Scientist: A tyrosine sits midway along the loop that runs through this site, with helices on either side. The target is a bacterial glycoside hydrolase family protein, possibly one domain of it.

Its sequence is: MLSKKLVRYANSAVSCIYVPISAKMLASFIDFNYNVGEYRFCHSSTVELLNKREYEAACEGMRKYTLSG

The starting nanobody is: EVQLVESGGGLVQPGGSLRLSCAASGRTSGVIGKGWYRQAPGKGRELVAGISVLGGTTGYADSVKGRFTISRDNAKNTLYLQMNSLRPEDTAVYYCAFPLVNLDLDDDEPKDYWGQGTLVTVSS

The predicted pose of the binder on its target:
């Protein structure tokens, strides 16, 4: 059972997305959102590219953020 | 399964307006967003407008900002696109799409539901 905090971060991560995503992508976005917060996640180049269905570019940008901390 | 049916397309003069509707039926669990796309003859399908389910976040293609408005009526399970100040370059088949979170861990394919499309022709 997911904690209330994890559910909140999952809902927050998809709150600004209107394109299809996989379970693996969702998990990565929850982690990203947890580390930078909803405002920064939703205004990131990752989400901008994602919402244009530019999945490869969005994933590369996300790796930059998660690897850098 | 979700079934999507677009309506409201037609012939309109430049400067005119149309309102497209996308009626949804069936189970919508897993849907995280709703969007309008269009495909002009000989071109690829492009995003026109999107709206997220949980946050209501909207986005628009630069070519339609200020002229088109996406909205929804959750009680009627209907997505709308209000198109104002129409131009000949807006001529296209318009599709609605309901994107999902694909929870199949063995399948990385993004999944969404699509309608059949409704034709909008902007011409004198």

How should I read the comparisons?

Colleague: Every structure and binding outcome here is computed, and none is measured. Numbering runs sequentially along each chain, with no antibody scheme, so that tyrosine is target Y18. Replacements are always in the binder, each made on the best design so far.

Scientist: What does G50->D do in CDR2?

Colleague: Computed binding goes down sharply. The glycine only grazes target Y18, and with aspartate the binder cannot be placed reliably. A charge may be costly to bury beside that ring.

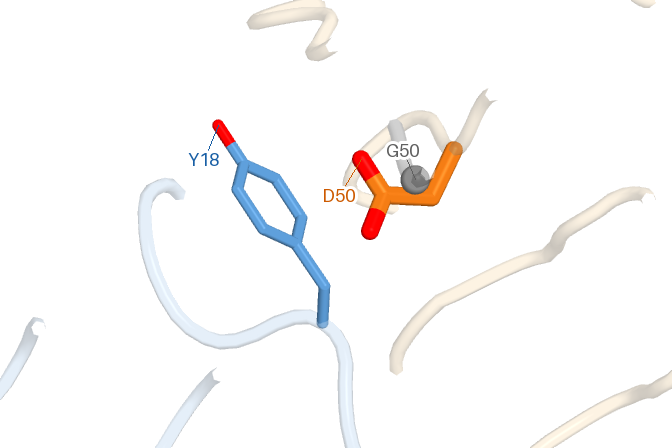
G50->D is shown near target Y18, with the old side chain gray, the new one orange and the target's residues blue. Throughout, dashed lines are the polar contacts of just the one model drawn; the description keeps to bonds found in a majority of the models.

Scientist: And N102->A, in CDR3?

Colleague: It is predicted to bind worse. N102 makes backbone-to-backbone hydrogen bonds with target I21 and A23. Alanine could in principle make them too, so those contacts don't explain the loss, and the variant gives no dependable structure to inspect.

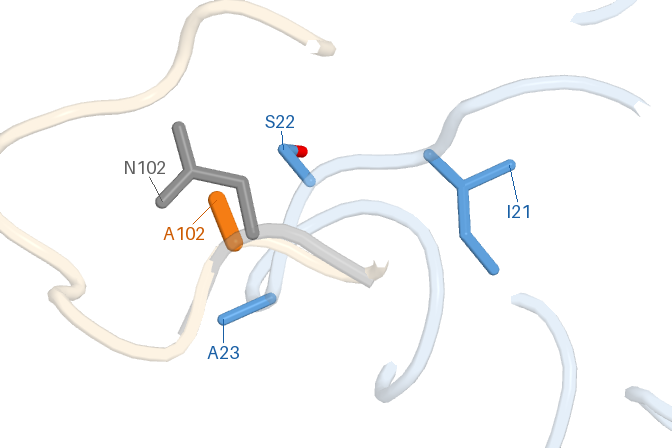
N102->A is shown with target I21, S22 and A23.

Scientist: How does I32->A fare in CDR1?

Colleague: It underperforms in silico. Isoleucine rests against target V14 and I21, both hydrophobic. The variant's placement is uncertain, but a methyl group is probably too short to cover that patch.

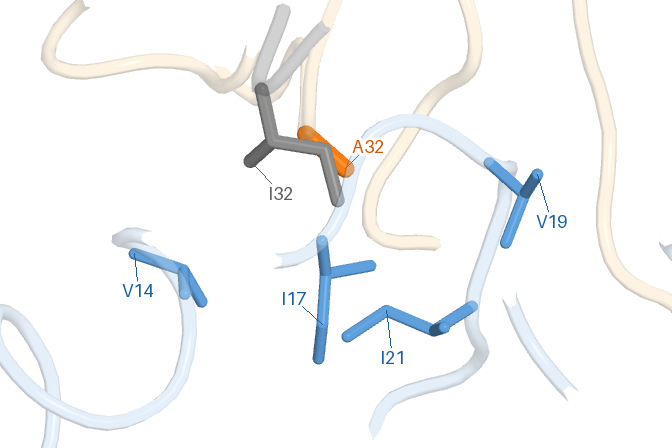
I32->A appears with target V14, I17, V19 and I21.

Scientist: What about its neighbor, G33->L?

Colleague: Predicted affinity decreases greatly. G33 lightly brushes target I17 and Y18, and no convincing complex emerges with leucine. Glycine may let CDR1 approach the target loop more closely than a large side chain allows.

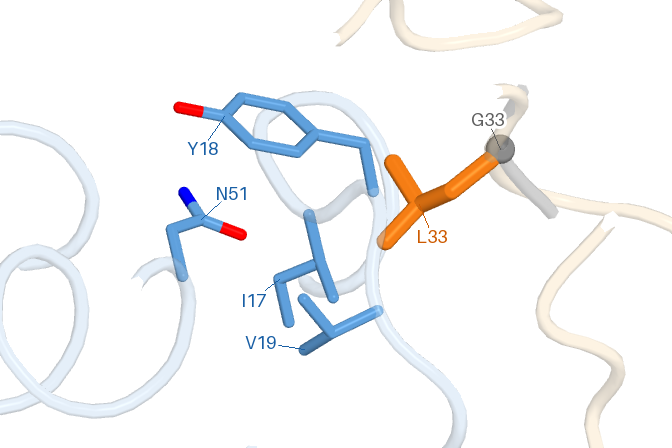
G33->L is laid onto the earlier design's pose, with target I17, Y18, V19 and N51.

Scientist: Suppose CDR2 takes L54->W + T57->A.

Colleague: The pair is predicted to be harmful. L54 lies against target N11 and V14, while T57 meets target C16 and hydrogen bonds to the backbone of target S15. The new contacts are uncertain. Tryptophan may crowd the helix, and alanine lacks threonine's hydroxyl and some of its bulk, but I can't separate the effects.

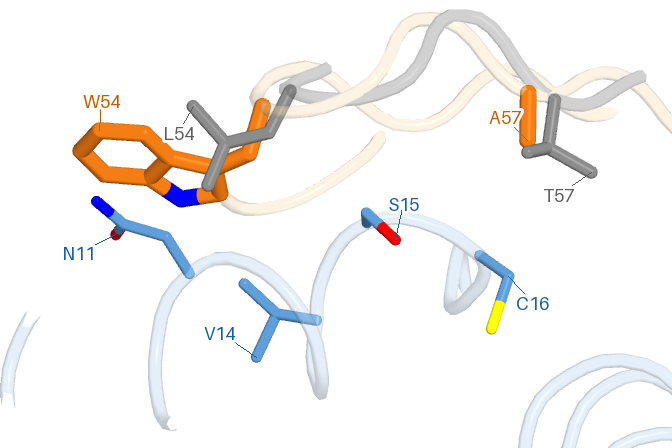
L54->W + T57->A is shown with target N11, V14, S15 and C16.

Scientist: What happens with S52->R + L103->V?

Colleague: This design is predicted to bind far worse. In CDR2, S52 hydrogen bonds to the backbone of target S15 and sits against C16, whereas L103 in CDR3 only skims target A23. The variant has no trustworthy placement. Arginine could be too long for the serine's space, though valine may contribute.

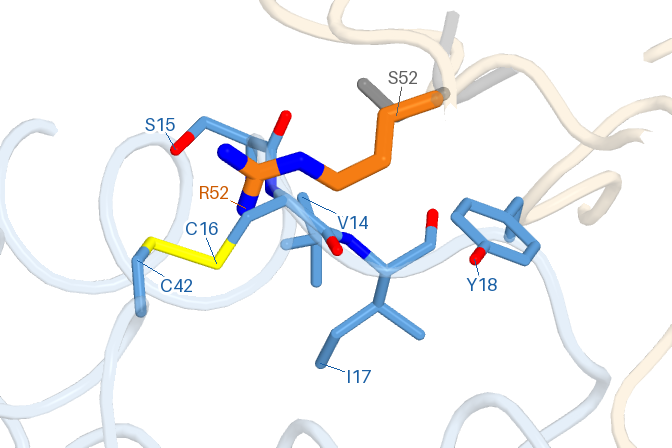
S52->R is laid onto the earlier design's pose, with target V14 through Y18 and C42.

Scientist: And I32->L + G50->W?

Colleague: Computed binding goes down. Leucine changes the branching of the side chain that meets target V14 and I21, and tryptophan adds a large ring where glycine grazes target Y18. Either might spoil the fit, and the modelled complex is too uncertain to say which.

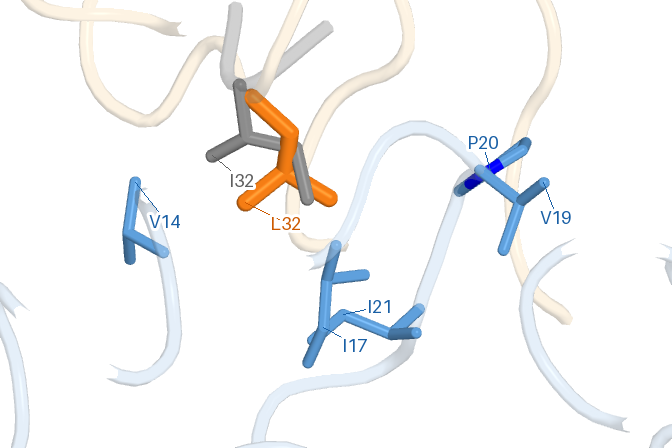
I32->L appears with target V14, I17, V19, P20 and I21.

Scientist: What comes of L100->V in CDR3?

Colleague: It is predicted to be harmless, with no real gain. Valine keeps leucine's backbone-to-backbone hydrogen bond with target I21, which suggests that the main chain does the work here. The starting nanobody remains the best design so far.

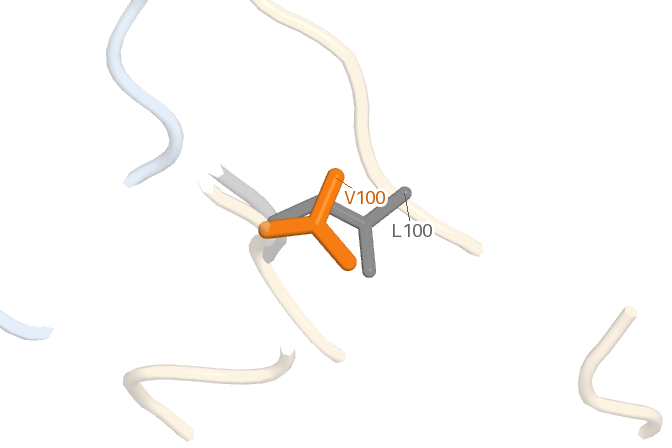
L100->V is shown with no target residue close enough to be drawn.

Scientist: What does G55->K do in CDR2?

Colleague: It outperforms the starting design in silico. Glycine's backbone hydrogen bond to the backbone of target S15 survives, while lysine adds side-chain contact with S15 and a salt bridge to target E38. Its length and positive tip seem well suited to reaching that acid. This becomes the best design so far.

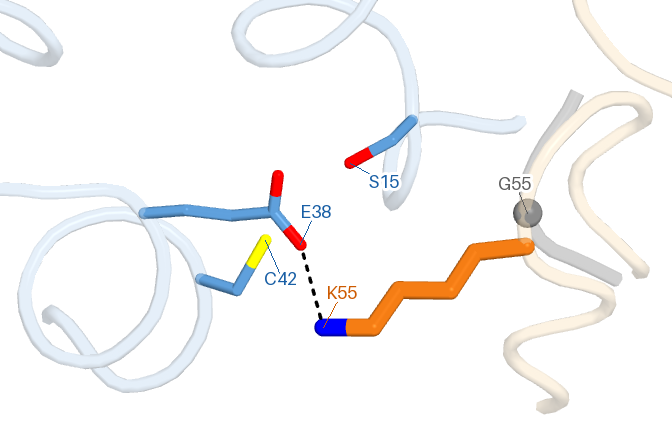
G55->K is shown with target S15, E38 and C42.

Scientist: With K55 in place, how about D112->E in CDR3?

Colleague: Predicted affinity increases. Both acids touch target P20 and form a salt bridge with target R53, so the contacts alone don't explain it. The extra methylene may allow a more relaxed geometry. E112 is carried forward with K55.

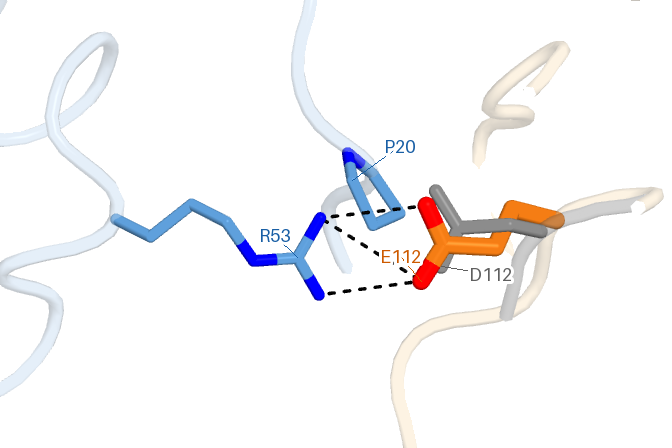
D112->E appears with target P20 and R53.

Scientist: And L105->T, also in CDR3?

Colleague: Computed binding stays about level. Leucine makes only glancing contact with target A23, and threonine makes none that lasts, so there is probably little to lose. The replacement isn't kept.

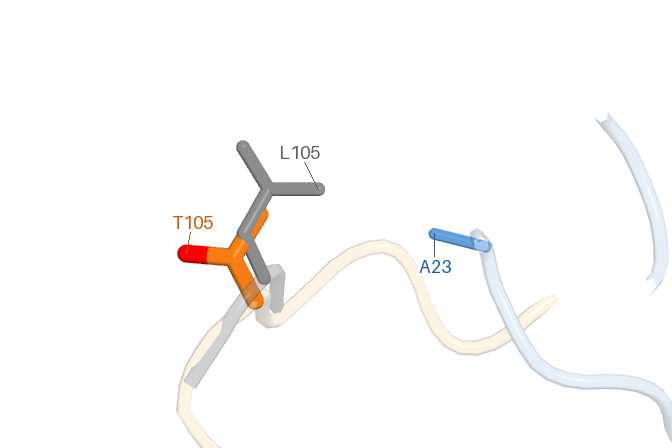
L105->T is shown with target A23.

Scientist: How does K34->V fare in CDR1?

Colleague: It underperforms badly in silico. K34 only brushes target Y18, which doesn't explain so large a loss, and the valine design cannot be positioned with confidence. Lysine might support the binder's own loop structure.

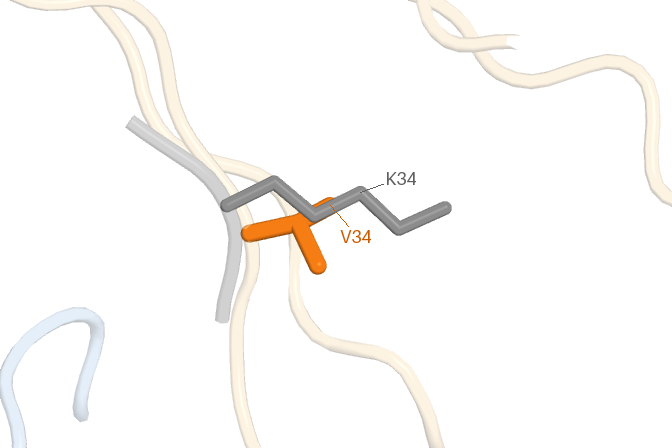
K34->V appears with no target residue near enough to be drawn.

Scientist: What about L105->E?

Colleague: Predicted affinity is essentially unchanged. The faint contact with target A23 fades, and elsewhere binder I32 loses touch with target I21. Position 105 seems tolerant of polar and acidic side chains in this setting, but leucine stays.

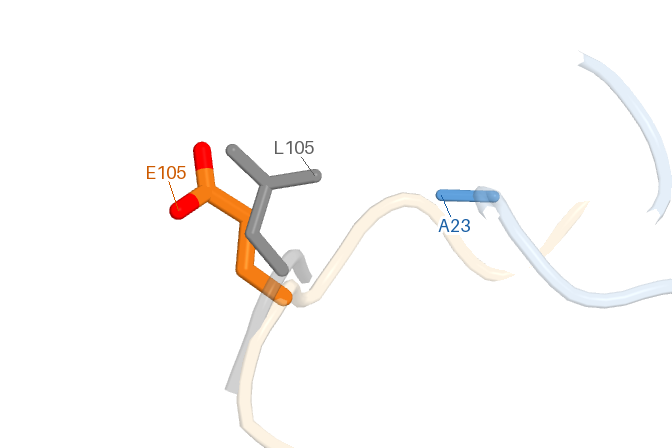
L105->E is shown with target A23.

Scientist: What comes of S52->R + P110->M?

Colleague: Together they are predicted to be very harmful. In the best design so far, S52 bonds to the backbone of target S15 and nestles against C16 and I17, while P110 in CDR3 meets target P20. The variant yields no reliable complex. Both designs containing R52 fall steeply, which casts suspicion on arginine, but neither tests it alone, and losing proline could loosen CDR3.

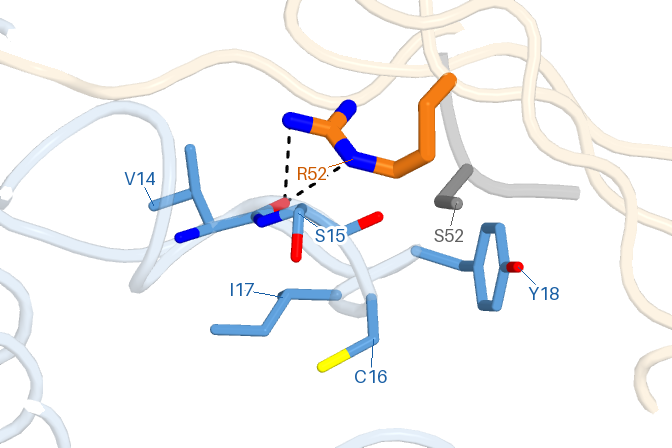
S52->R appears with target V14, S15, C16, I17 and Y18.

Scientist: And G33->K?

Colleague: Computed binding goes down a long way. Glycine's light contact with target I17 and Y18 gives way to an uncertain placement. Since hydrophobic leucine and charged lysine both do poorly here, I infer a need for small size or for glycine's backbone freedom.

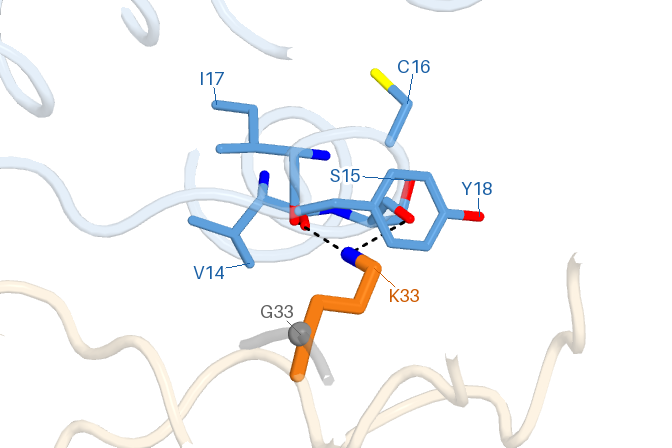
G33->K is shown with target V14 through Y18.

Scientist: What happens with I32->Y + T57->I?

Colleague: This design is predicted to bind better. Where I32 touches target V14 and I21, tyrosine lies against V14, I17 and V19 and hydrogen bonds to the backbone of V19 and I21. A ring tipped with a hydroxyl plausibly suits a hydrophobic patch edged by exposed backbone. I57 keeps threonine's contact with target C16, using a more hydrophobic side chain.

Elsewhere, binder L47 gains contact with target R53, and K55 settles against target E38 and C42. In exchange, binder P99 leaves target Y18, and target I21 loses its hydrogen bond with L100 and its contact with V101. Neither replacement can take the credit alone, and both are carried forward.

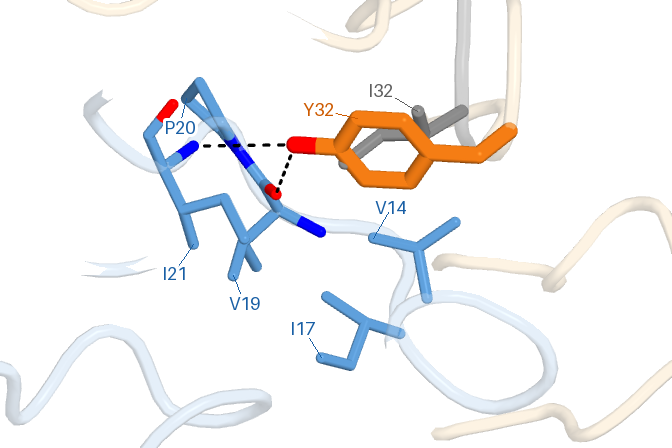
I32->Y appears with target V14, I17, V19, P20 and I21.

Scientist: How about T58->L + E112->V?

Colleague: The pair performs about equally in silico. Either residue at 58, in CDR2, just skims target Y18. By now E112 touches target P20 without a steady salt bridge, and valine preserves that contact, which may be why the charge seems dispensable. In the framework, the backbone of R45 gains a hydrogen bond to target R53 as binder Y37 loses its own. Neither replacement is kept.

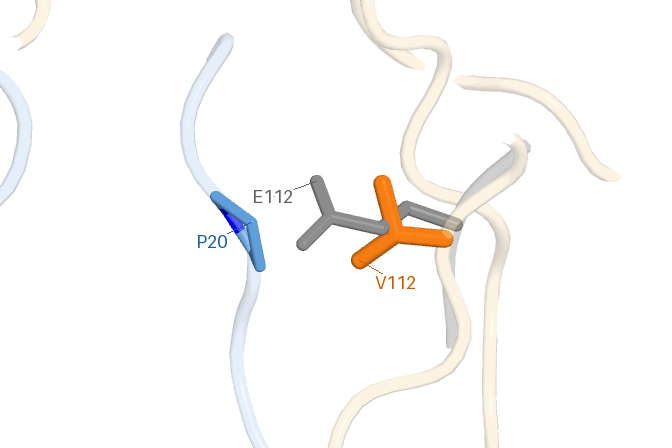
E112->V is shown with target P20.

Scientist: And I57->G?

Colleague: Predicted affinity decreases steeply. Isoleucine covers target C16, whereas glycine only grazes target Y18. Binder L47, K55 and N102 also lose contact with target R53, C42 and A23, respectively. P99 returns to target Y18 and E112 regains its salt bridge with target R53, without making up the difference. A side chain at 57 probably helps seat the whole binder, so I57 stays.

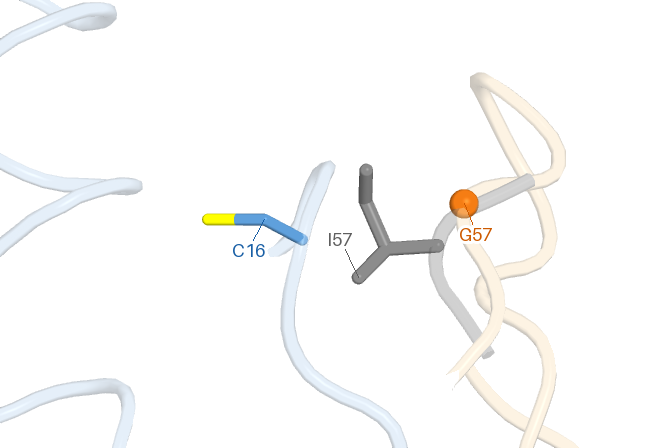
I57->G appears with target C16.

Scientist: Which design comes out best overall?

Colleague: The one carrying I32->Y + G55->K + T57->I + D112->E. It is predicted to bind far better than the start, and its interface is modelled with confidence.

Its sequence is: EVQLVESGGGLVQPGGSLRLSCAASGRTSGVYGKGWYRQAPGKGRELVAGISVLKGITGYADSVKGRFTISRDNAKNTLYLQMNSLRPEDTAVYYCAFPLVNLDLDDDEPKEYWGQGTLVTVSS

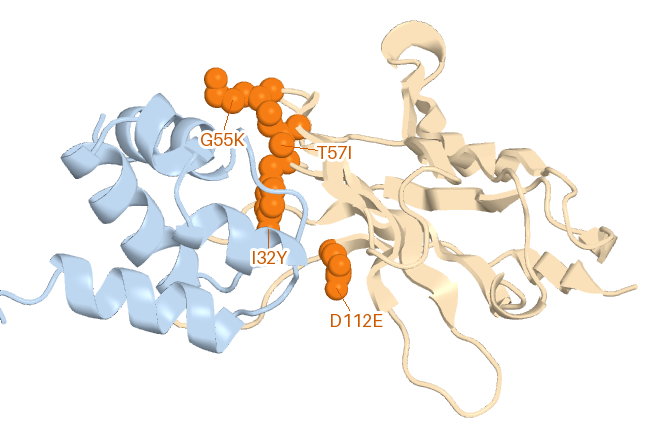
The whole final complex is shown with the target pale blue, the binder pale orange and the side chains that differ from the start as orange spheres.

Scientist: So what does this target want from a binder?

Colleague: The predictions favor a close fit along the target loop from S15 to S22, combining hydrophobic contact with hydrogen bonds to its backbone. In CDR1 and CDR2, they favor tyrosine at 32 against target V14, I17 and V19, together with isoleucine at 57 over target C16. They also favor a long, positive side chain at 55 reaching target E38, while retaining a small hydrogen-bonding serine at 52 and leucine at 54 beside target S15.

In the final model's CDR3, P99, P110 and E112 gather around target P20. Glutamate is favored over aspartate at 112, although valine is tolerated later alongside L58. Binder N102, L105 and D108 cover the target's A23 and K24 region, L103 meets target L6 and L26, and framework Y37 and L47 hold target R53.

Scientist: And what should a design avoid?

Colleague: The predictions argue against large side chains at binder position 33, aspartate at 50, valine at 34, alanine at 32 or 102, glycine at 57 and probably arginine at 52. Positions 100 and 105 tolerate the replacements tried, without gain. Light contact alone is a poor guide to what can change: binder G33, K34 and G50 hardly meet the target, yet the predictions favor keeping them all.